The target was a CENP-V/GFA domain-containing protein from Gammaproteobacteria.

Target sequence: MLSGSCLCGAVSYEIDAPIESASHCHCSQCRKAHGAAFATYGKVRREAFRYVAGADAVAEYHSSPGVTRTFCRHCGSNLQWLGGNEDPTYTSIALGTLDSPLPSVAQRHIYVGSKADWYVIADDLPQEHQY

Starting minibinder sequence: GLSQKELMRKLYRAYNADKDPEKALKYVEMALEELEKNGFDFSLKDQFDPYLNPKKEEEYDEEFKKFLEAWKEEIEKELQ

The two are predicted to dock like this:
């Protein structure tokens, strides 16, 4: 059982399955949505993810056709990324909101062709130009 | 007329802020007409990186058209 929450604590969730992989996404939308060099999302079975508090505080932003980004409307913490080319039986969780330990997960950088020019990737993780 | 950048801003506002799919449909249709007339506005490139997979710049018109048509289809379904 994994759990997480937004910055202000109004929204919390539980995950009753492993996080199967994580992506460090350098695309411009992720950089703008998170105000960061990249956004890290963990992939998990949709059926295993549930909000346990504050679901009514979860807001949506439709950033592209078929793509929804959710966030806490009070504090702005990003929570889920839904849609696009992702298999609909999965959801992607903004890993920065995870409260549980996650000692090992397969990771990669994606959309590195859009990487911020002020950031240098210094790890040896796989890098994808696209996704 | 309105620039492609202004049309995209109006589309996003109509859809996400105003929750007005009829207005959003108007702007996506105007954006498609503007694209056909003038081609992709490269000032928008950074905003649409995930969908404009930049193999070659000559492909941007076609890819942005697909993006706008997908949005139009979603909005039309909401209105039915």
């Amino acid at each position: 059982m994994l759990s997480g929450s937004c910055l202000c604590g109004a929204v919390s969730y539980e995950i009753d399955a492993p996080i199967e992989s994580a992506s460090h996404c350098h695309c411009s939308q992720c950089r703008k949505a998170h105000g960061a060099a990249f956004a890290t999302y963990g992939k998990v079975r949709r059926e295993a993810f549930r909000y346990v508090a504050g679901a009514d505080a979860v807001a949506e932003y439709h950033s592209s056709p078929g793509v929804t980004r959710t966030f806490c409307r009070h504090c702005g913490s990003n929570l889920q990324w839904l849609g696009g080319n992702e298999d609909p039986t999965y959801t992607s969780i903004a890993l920065g909101t995870l409260d549980s330990p996650l000692p090992s997960v397969a990771q990669r950088h994606i959309y590195v062709g859009s990487k911020a020019d002020w950031y240098v990737i210094a790890d040896d993780l796989p890098q994808e130009h696209q996704y | 007329g309105l620039s492609q950048k202004e049309l995209m801003r109006k589309l996003y506002r109509a859809y996400n802020a105003d929750k007005d799919p009829e207005k959003a449909l108007k702007y996506v249709e105007m954006a498609l007409e503007e694209l056909e007339k003038n081609g992709f506005d490269f000032s928008l490139k950074d905003q649409f990186d995930p969908y404009l997979n930049p193999k070659k710049e000559e492909e941007y018109d076609e890819e942005f058209k697909k993006f706008l048509e997908a949005w139009k289809e979603e909005i039309e379904k909401e209105l039915q």

All structures and effects on binding described here came from computation, and none was measured.

The first trial put glutamate in place of the binder's Asp46, and predicted binding was essentially unchanged. This helical residue kept its backbone hydrogen bond to the target's Ser28, while the longer side chain formed a salt bridge with the target's Arg31. Elsewhere, the binder's Phe67 lost contact with the target's Ser64. The new charge pair brought no net benefit, and Asp46 stayed.

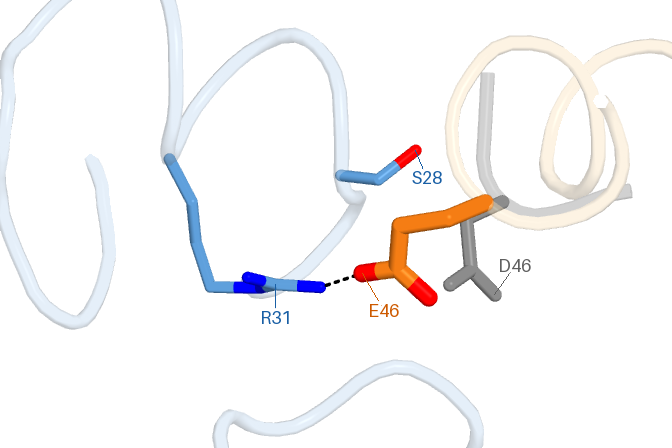
Glutamate in place of Asp46 beside the target's Ser28 and Arg31, with the old side chain gray, the new one orange and target residues blue. Only one of the repeated predictions is pictured each time, with dashes for its possible hydrogen bonds; a bond that most other predictions lack is treated as absent in the text.

With valine in place of Glu74, in the fourth helix, predicted binding was greatly improved. Glutamate had rested against the target's Pro65 and hydrogen-bonded to the backbone of its Gly66, whereas valine kept only the proline contact. A small nonpolar side chain probably suited the proline ring better than a carboxylate, which is costly to shield from water. Val74 entered the working design.

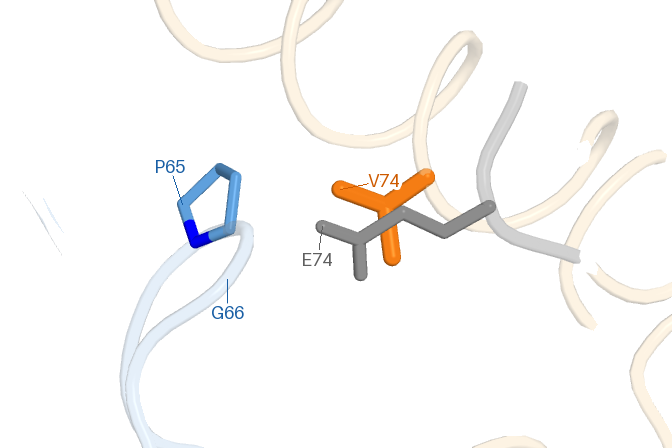
Valine in place of Glu74, with the target's Pro65 and Gly66.

Glutamate in place of Pro50, together with lysine in place of Tyr51, came out behind in the prediction. In this binder loop, Glu50 added hydrogen bonds to the target's Ser28 and Gln29, but Lys51 only grazed the target's Ser64, against which tyrosine had lain. The binder's Asp49 also lost its hydrogen bond to the target's Ser114. The new bonds may not have repaid the loss of a rigid proline and an aromatic ring.

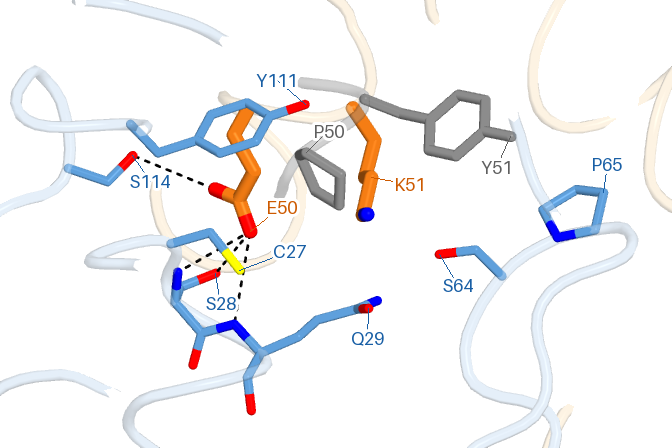
Glutamate in place of Pro50 and lysine in place of Tyr51, near the target's Cys27, Ser28, Gln29, Ser64 and Tyr111.

The next trial combined tyrosine in place of Phe48 with leucine in place of Asp49, and predicted binding was improved. Position 48 hardly met the target in either form. Aspartate had hydrogen-bonded to the target's Ser28 and Ser114, while leucine merely brushed Ser28. The binder shifted, however, bringing its Asp46 against the target's Ser28 and its Gln47 against the target's Lys32. The benefit may have come from this new seating, though neither edit could be credited alone. Both were carried forward.

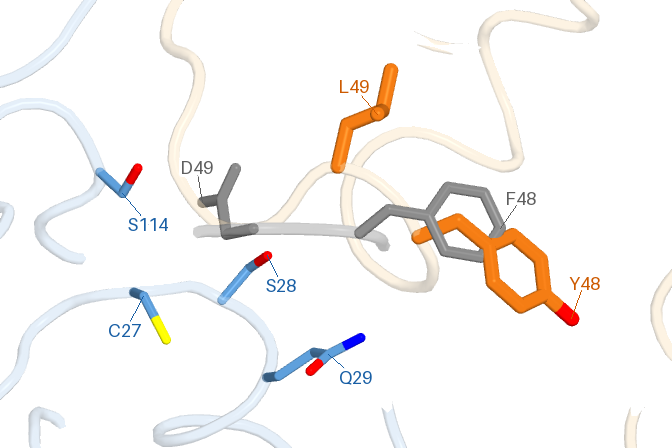
Tyrosine in place of Phe48 and leucine in place of Asp49, with the target's Cys27, Ser28, Gln29 and Ser114.

A variant with glutamine in place of Lys45 and valine in place of Ala70 was predicted to bind much more weakly. Position 45 lost a faint contact with the target's Ser28, and Val70 still met the target's Pro65. The binder's Trp71 came away from the target's His62, and its Gln47 from the target's Lys32. Branched valine may have crowded a site that fitted alanine, although the lost lysine could also have mattered.

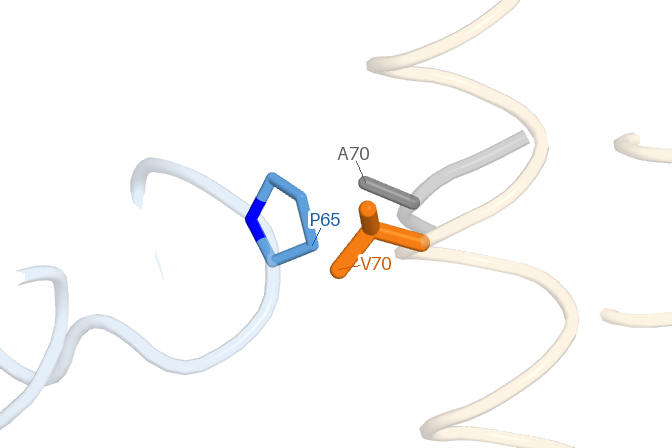
Valine in place of Ala70, with the target's Pro65.

Glutamine in place of Leu49 sharply reduced predicted binding. It restored a hydrogen bond to the target's Ser114, but the binder's Asp46 and Gln47 gave up the contacts gained with the earlier shift, and its Tyr51 returned to the target's Ser64. This single edit suggested that leucine helped maintain the newer seating despite scarcely touching the target. Leu49 was retained.

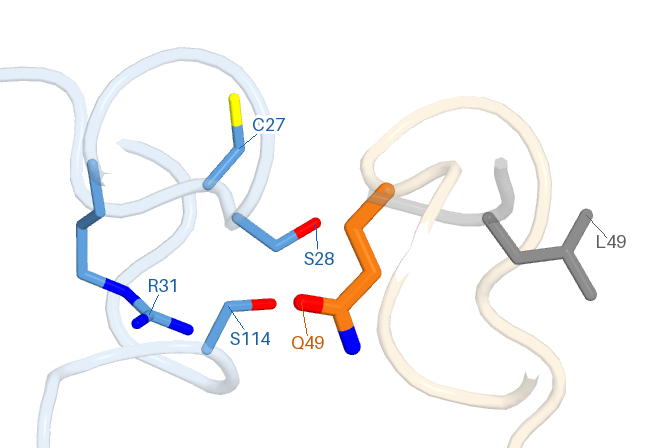
Glutamine in place of Leu49, with the target's Cys27, Ser28, Arg31 and Ser114.

Valine in place of Lys55, paired with phenylalanine in place of Trp71, fell far behind in the prediction. Loop position 55 had no lasting contact with the target before or after. Tryptophan had spanned the target's His62, Ser64 and Pro65, whereas the smaller ring reached only Pro65. That lost coverage was the likelier cause, though an indirect effect of Val55 remained possible.

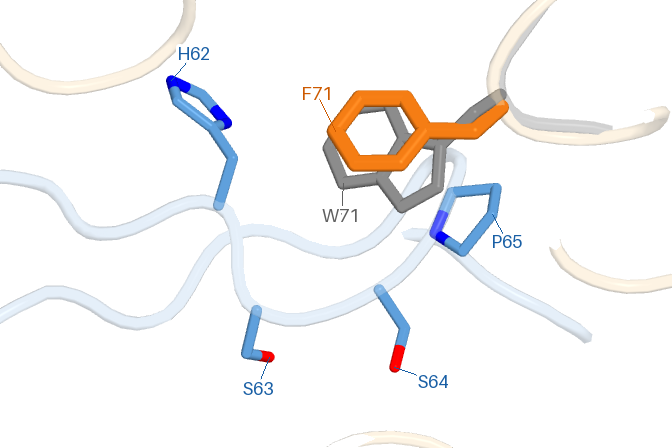
Phenylalanine in place of Trp71, with the target's His62, Ser63, Ser64 and Pro65.

When serine in place of Tyr15 was combined with phenylalanine in place of Lys55, predicted binding was greatly reduced. The variant could not be placed reliably on the target, so its contacts were unknown. Tyr15, in the first helix, had lain against the target's His62, and serine could offer no comparable surface. Yet this trial, like the previous one, also removed Lys55, which left the cause uncertain.

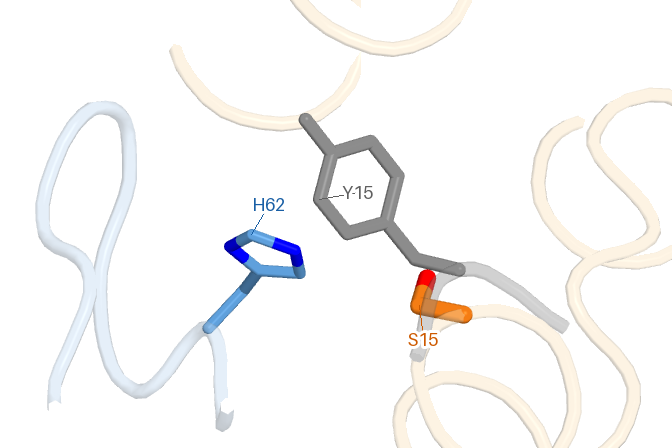
Serine in place of Tyr15, with the target's His62.

Asparagine in place of Asp46 and arginine in place of Phe67 together gave much weaker predicted binding, with no dependable bound arrangement. Asp46 had sat against the target's Ser28, near its basic Arg31 and Lys32, and Phe67 had covered its Ser64 and Pro65. Removing a negative charge at the first site or introducing a positive one beside the proline could each have been responsible.

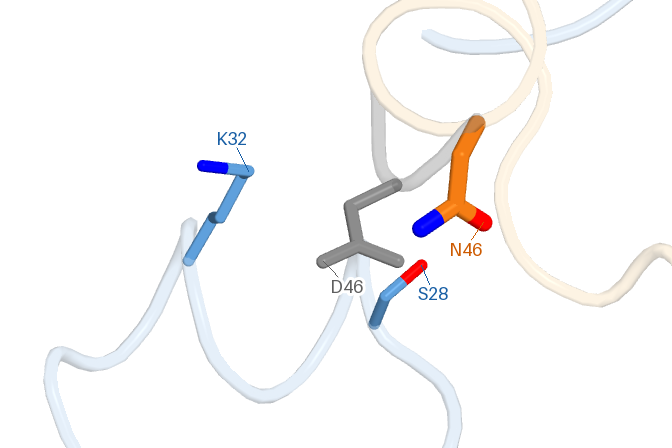
Asparagine in place of Asp46, laid onto the working design's pose, with the target's Ser28 and Lys32.

Glutamate in place of Asp46 was tried again, now with tyrosine in place of Leu52, and predicted binding was reduced. The salt bridge to the target's Arg31 reappeared, but the binder's Gln47 left the target's Lys32, and Tyr52 lost leucine's light contacts with the target's Ser114 and Tyr131. Glutamate had been neutral before, which cast some suspicion on Tyr52, although the binder's seating had since changed.

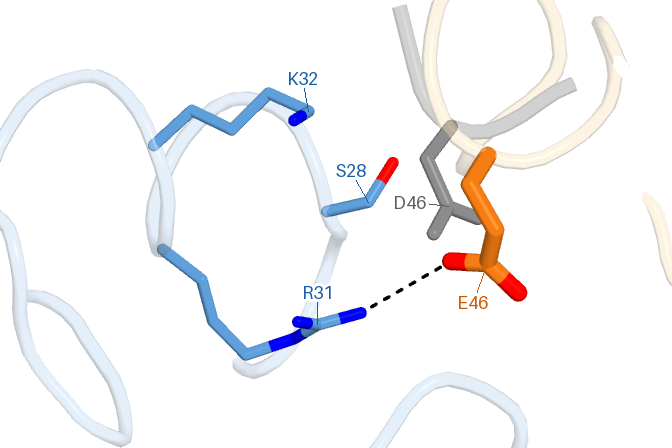
Glutamate in place of Asp46, with the target's Ser28, Arg31 and Lys32.

Valine in place of Pro50, along with phenylalanine in place of Leu52, left predicted binding about level. Proline had touched the target's Cys27 and Gln29 and made backbone hydrogen bonds with its Ser28 and Ser114. Valine kept only the Gln29 contact, and Phe52 just skimmed the target's Tyr131. The binder's Tyr51 meanwhile gained a contact with the target's Ser64 and a hydrogen bond to its Trp81, perhaps offsetting the losses. Neither edit was adopted.

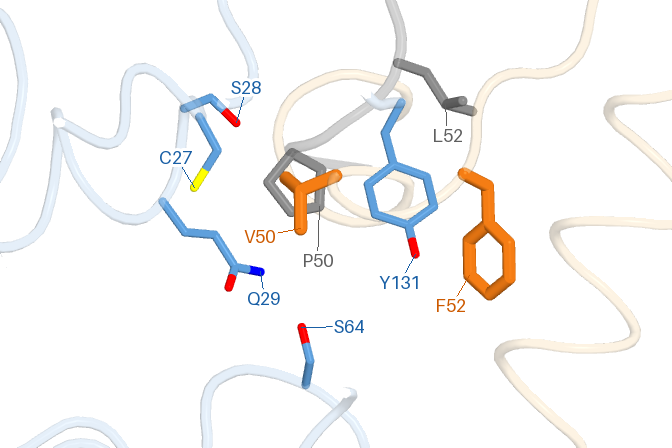
Valine in place of Pro50 and phenylalanine in place of Leu52, with the target's Cys27, Ser28, Gln29, Ser64 and Tyr131.

On its own, tyrosine in place of Pro50 came out behind in the prediction. It preserved the contacts with the target's Cys27, Gln29 and Ser114, but the backbone hydrogen bond with Ser28 disappeared, and the binder's Gln47 left the target's Lys32. The valine variant had tolerated those same losses, so tyrosine's bulk, or the absence of compensating contacts, may have made the difference.

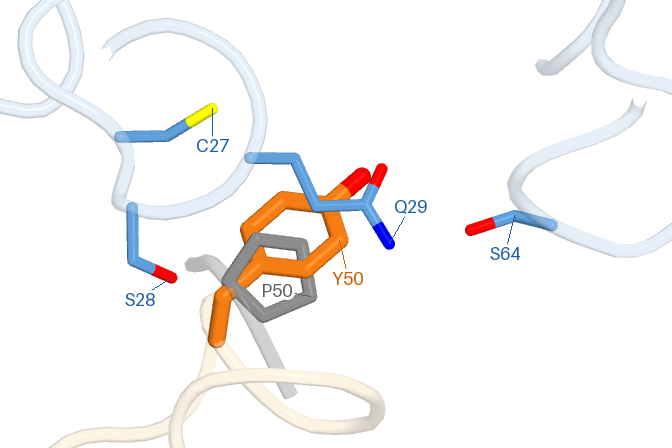
Tyrosine in place of Pro50, with the target's Cys27, Ser28, Gln29 and Ser64.

Predicted binding dropped steeply with tryptophan in place of Asn16 and isoleucine in place of Tyr51, and no trustworthy complex emerged. Asn16 had nestled against the target's Tyr61 and His62 and hydrogen-bonded to the His62 backbone, a role for which tryptophan was probably too large. Tyr51 had lain against the target's Cys27 and Tyr111, which the shorter isoleucine might not have reached. Either change could have unseated the binder.

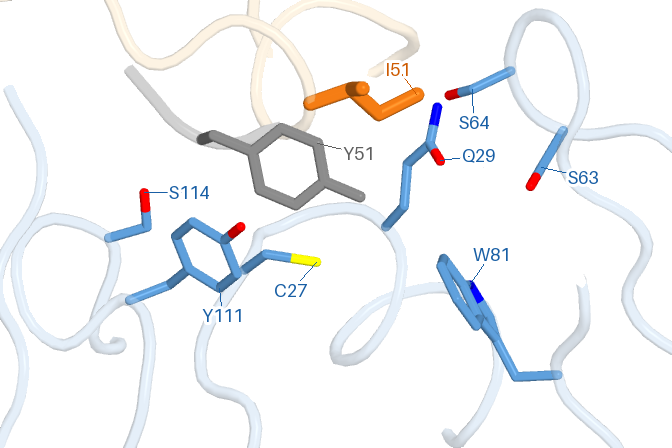
Isoleucine in place of Tyr51, laid onto the working design's pose, with target residues including Cys27, Trp81 and Tyr111.

The pairing of glutamate in place of Gln47 with asparagine in place of Val74 was predicted to bind far more weakly, and its position on the target was uncertain. Gln47 had touched the target's Lys32, but any attraction between glutamate and that lysine did not rescue the variant. Asn74 returned a polar group to the position facing the target's Pro65, so the result fitted a nonpolar preference there without isolating it.

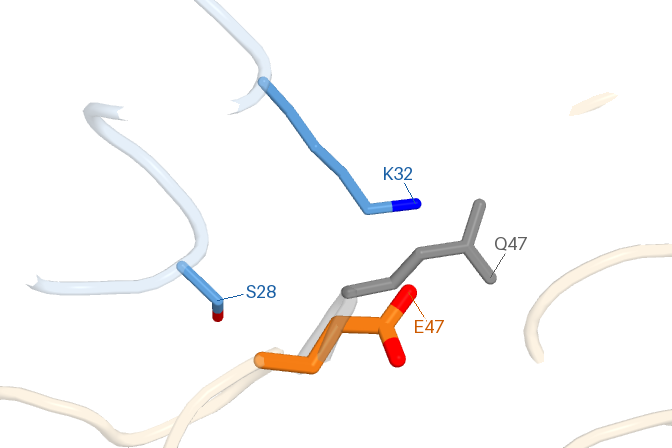
Glutamate in place of Gln47, with the target's Ser28 and Lys32.

Serine in place of Gln47, accompanied by leucine in place of Asn53, reduced predicted binding. The backbone hydrogen bond from position 47 to the target's Gln29 survived, but the short serine no longer reached the target's Lys32. Leu53, in the loop, gained only a glancing contact with the target's His129. The shorter reach at position 47 was a plausible but unproven cause.

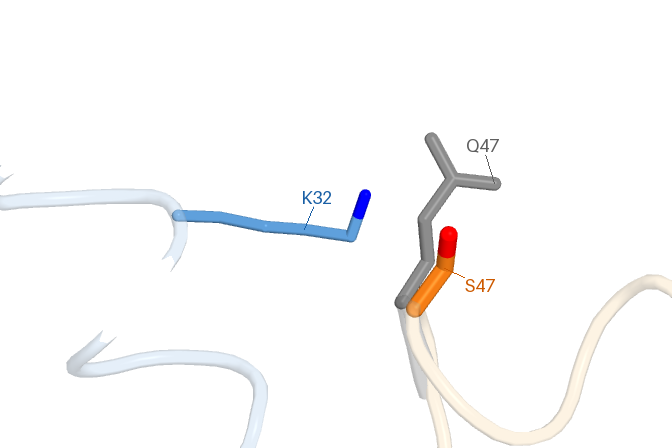
Serine in place of Gln47, with the target's Lys32.

With phenylalanine in place of Tyr12 as the sole edit, the design was predicted to bind more weakly. The ring still met the target's Ser63, but the hydrogen bond to that residue's backbone was gone, as was the contact with the target's Tyr61. Since the two side chains differ only by a hydroxyl, that group appeared to help fasten the first helix to the target's strand.

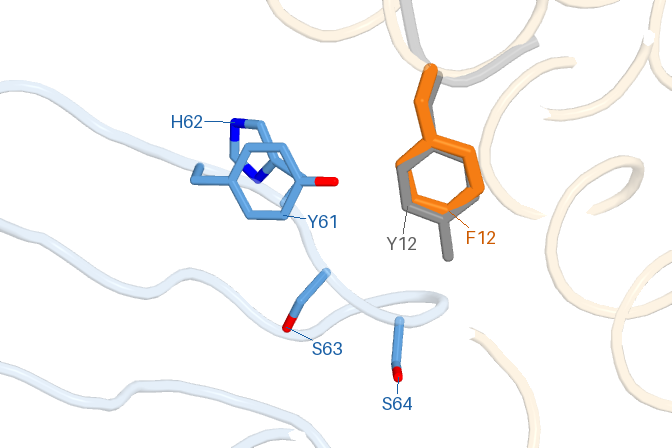
Phenylalanine in place of Tyr12, with the target's Tyr61, His62, Ser63 and Ser64.

Proline in place of Tyr12, combined with isoleucine in place of Val74, came out far behind in the prediction and yielded no reliable placement. Proline removed both the ring and the hydroxyl that had engaged the target's Tyr61 and Ser63, and it tends to disrupt helices. It was a likelier cause than the conservative edit facing the target's Pro65, though the two were not separated.

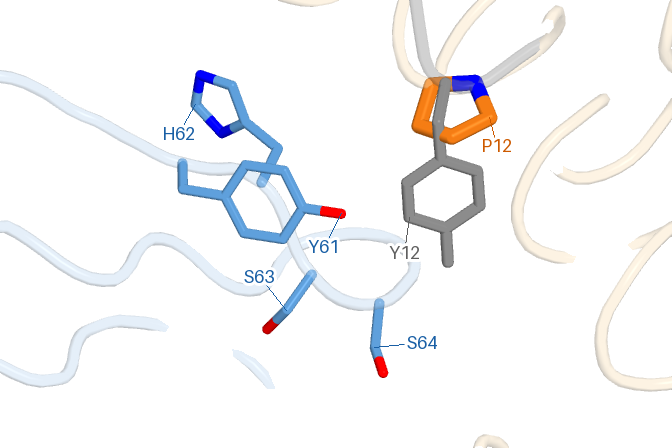
Proline in place of Tyr12, laid onto the working design's pose, with the target's Tyr61, His62, Ser63 and Ser64.

Predicted binding was reduced by tyrosine in place of Asn53 together with leucine in place of Trp71. Tyr53 gained a contact with the target's Gly113, but Leu71, like phenylalanine earlier, kept the target's Pro65 while losing its His62 and Ser64. The repeated pattern suggested that position 71 needed the breadth of tryptophan as well as its hydrophobicity.

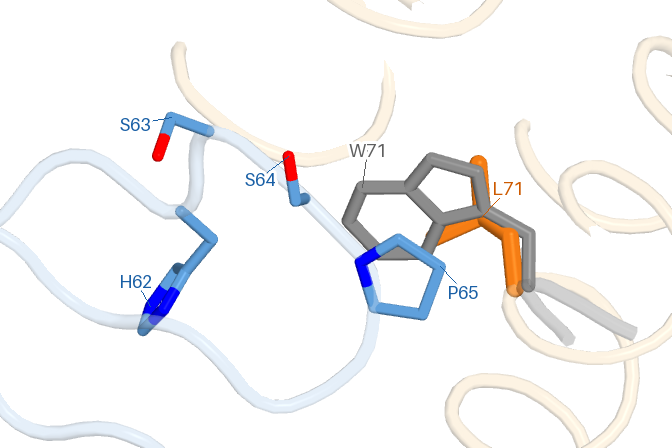
Leucine in place of Trp71, with the target's His62, Ser63, Ser64 and Pro65.

Leucine in place of Gln4, with methionine in place of Phe67, came out ahead in the prediction. Position 4, in the first helix, made no persistent contact with the target in either form. Methionine stayed against the target's Pro65 but lost its Ser64. The contacts did not explain the gain, which might have reflected a more adaptable side chain at position 67 or a steadier helix. Both edits joined the working design.

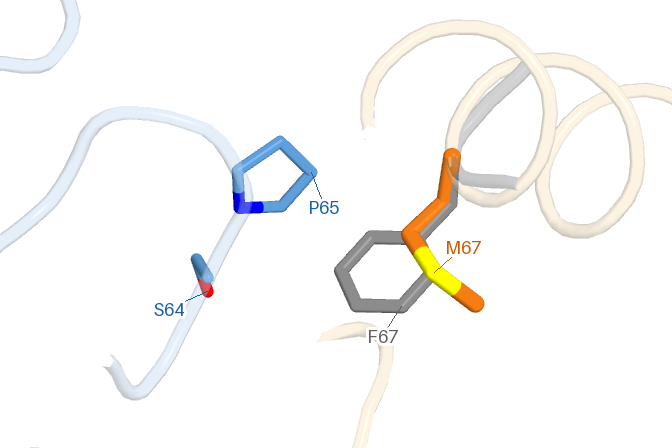
Methionine in place of Phe67, with the target's Ser64 and Pro65.

This was the best design overall, differing from the start by Leu4, Tyr48, Leu49, Met67 and Val74. It was predicted to bind much more tightly than the starting design, and its interface was modelled with confidence.

Final minibinder sequence: GLSLKELMRKLYRAYNADKDPEKALKYVEMALEELEKNGFDFSLKDQYLPYLNPKKEEEYDEEFKKMLEAWKEVIEKELQ

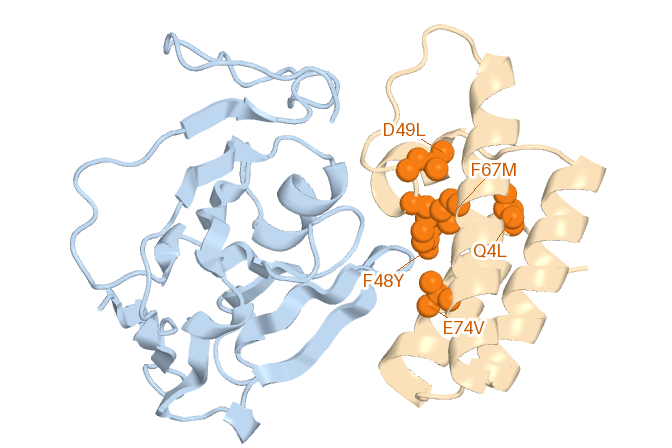
The whole final complex, with the target pale blue, the binder pale orange and the side chains that differ from the start as orange spheres.

Taken together, the predictions favored a nonpolar cradle for the target's Pro65, formed by the binder's Met67, Ala70, Trp71 and Val74. Valine at position 74 gave the clearest single gain, and tryptophan at 71 extended the contact to the target's His62 and Ser64. Along the target's strand from Tyr61 to Ser63, they favored the binder's Tyr12 with its hydroxyl. Less directly, they supported an aromatic ring at position 15 and a small hydrogen-bonding side chain at 16.

Around the target's Cys27, Ser28 and Gln29, the favored design relied on backbone hydrogen bonds from the binder's Asp46, Gln47 and Pro50. Its Tyr51 lay against the target's Cys27 and Tyr111, and its Asn53 hydrogen-bonded to the backbone of the target's Gly113. Leucine was preferred to glutamine at position 49, apparently for its effect on seating.

The predictions disfavored tyrosine at position 50 and, on the weaker evidence of paired edits, smaller residues at 15 or 71, bulkier ones at 16 or 70, and arginine at 67. Additional salt bridges and hydrogen bonds did not by themselves improve predicted binding. The favored binder covered the target's proline with nonpolar side chains and kept its polar bonds to the target's backbone.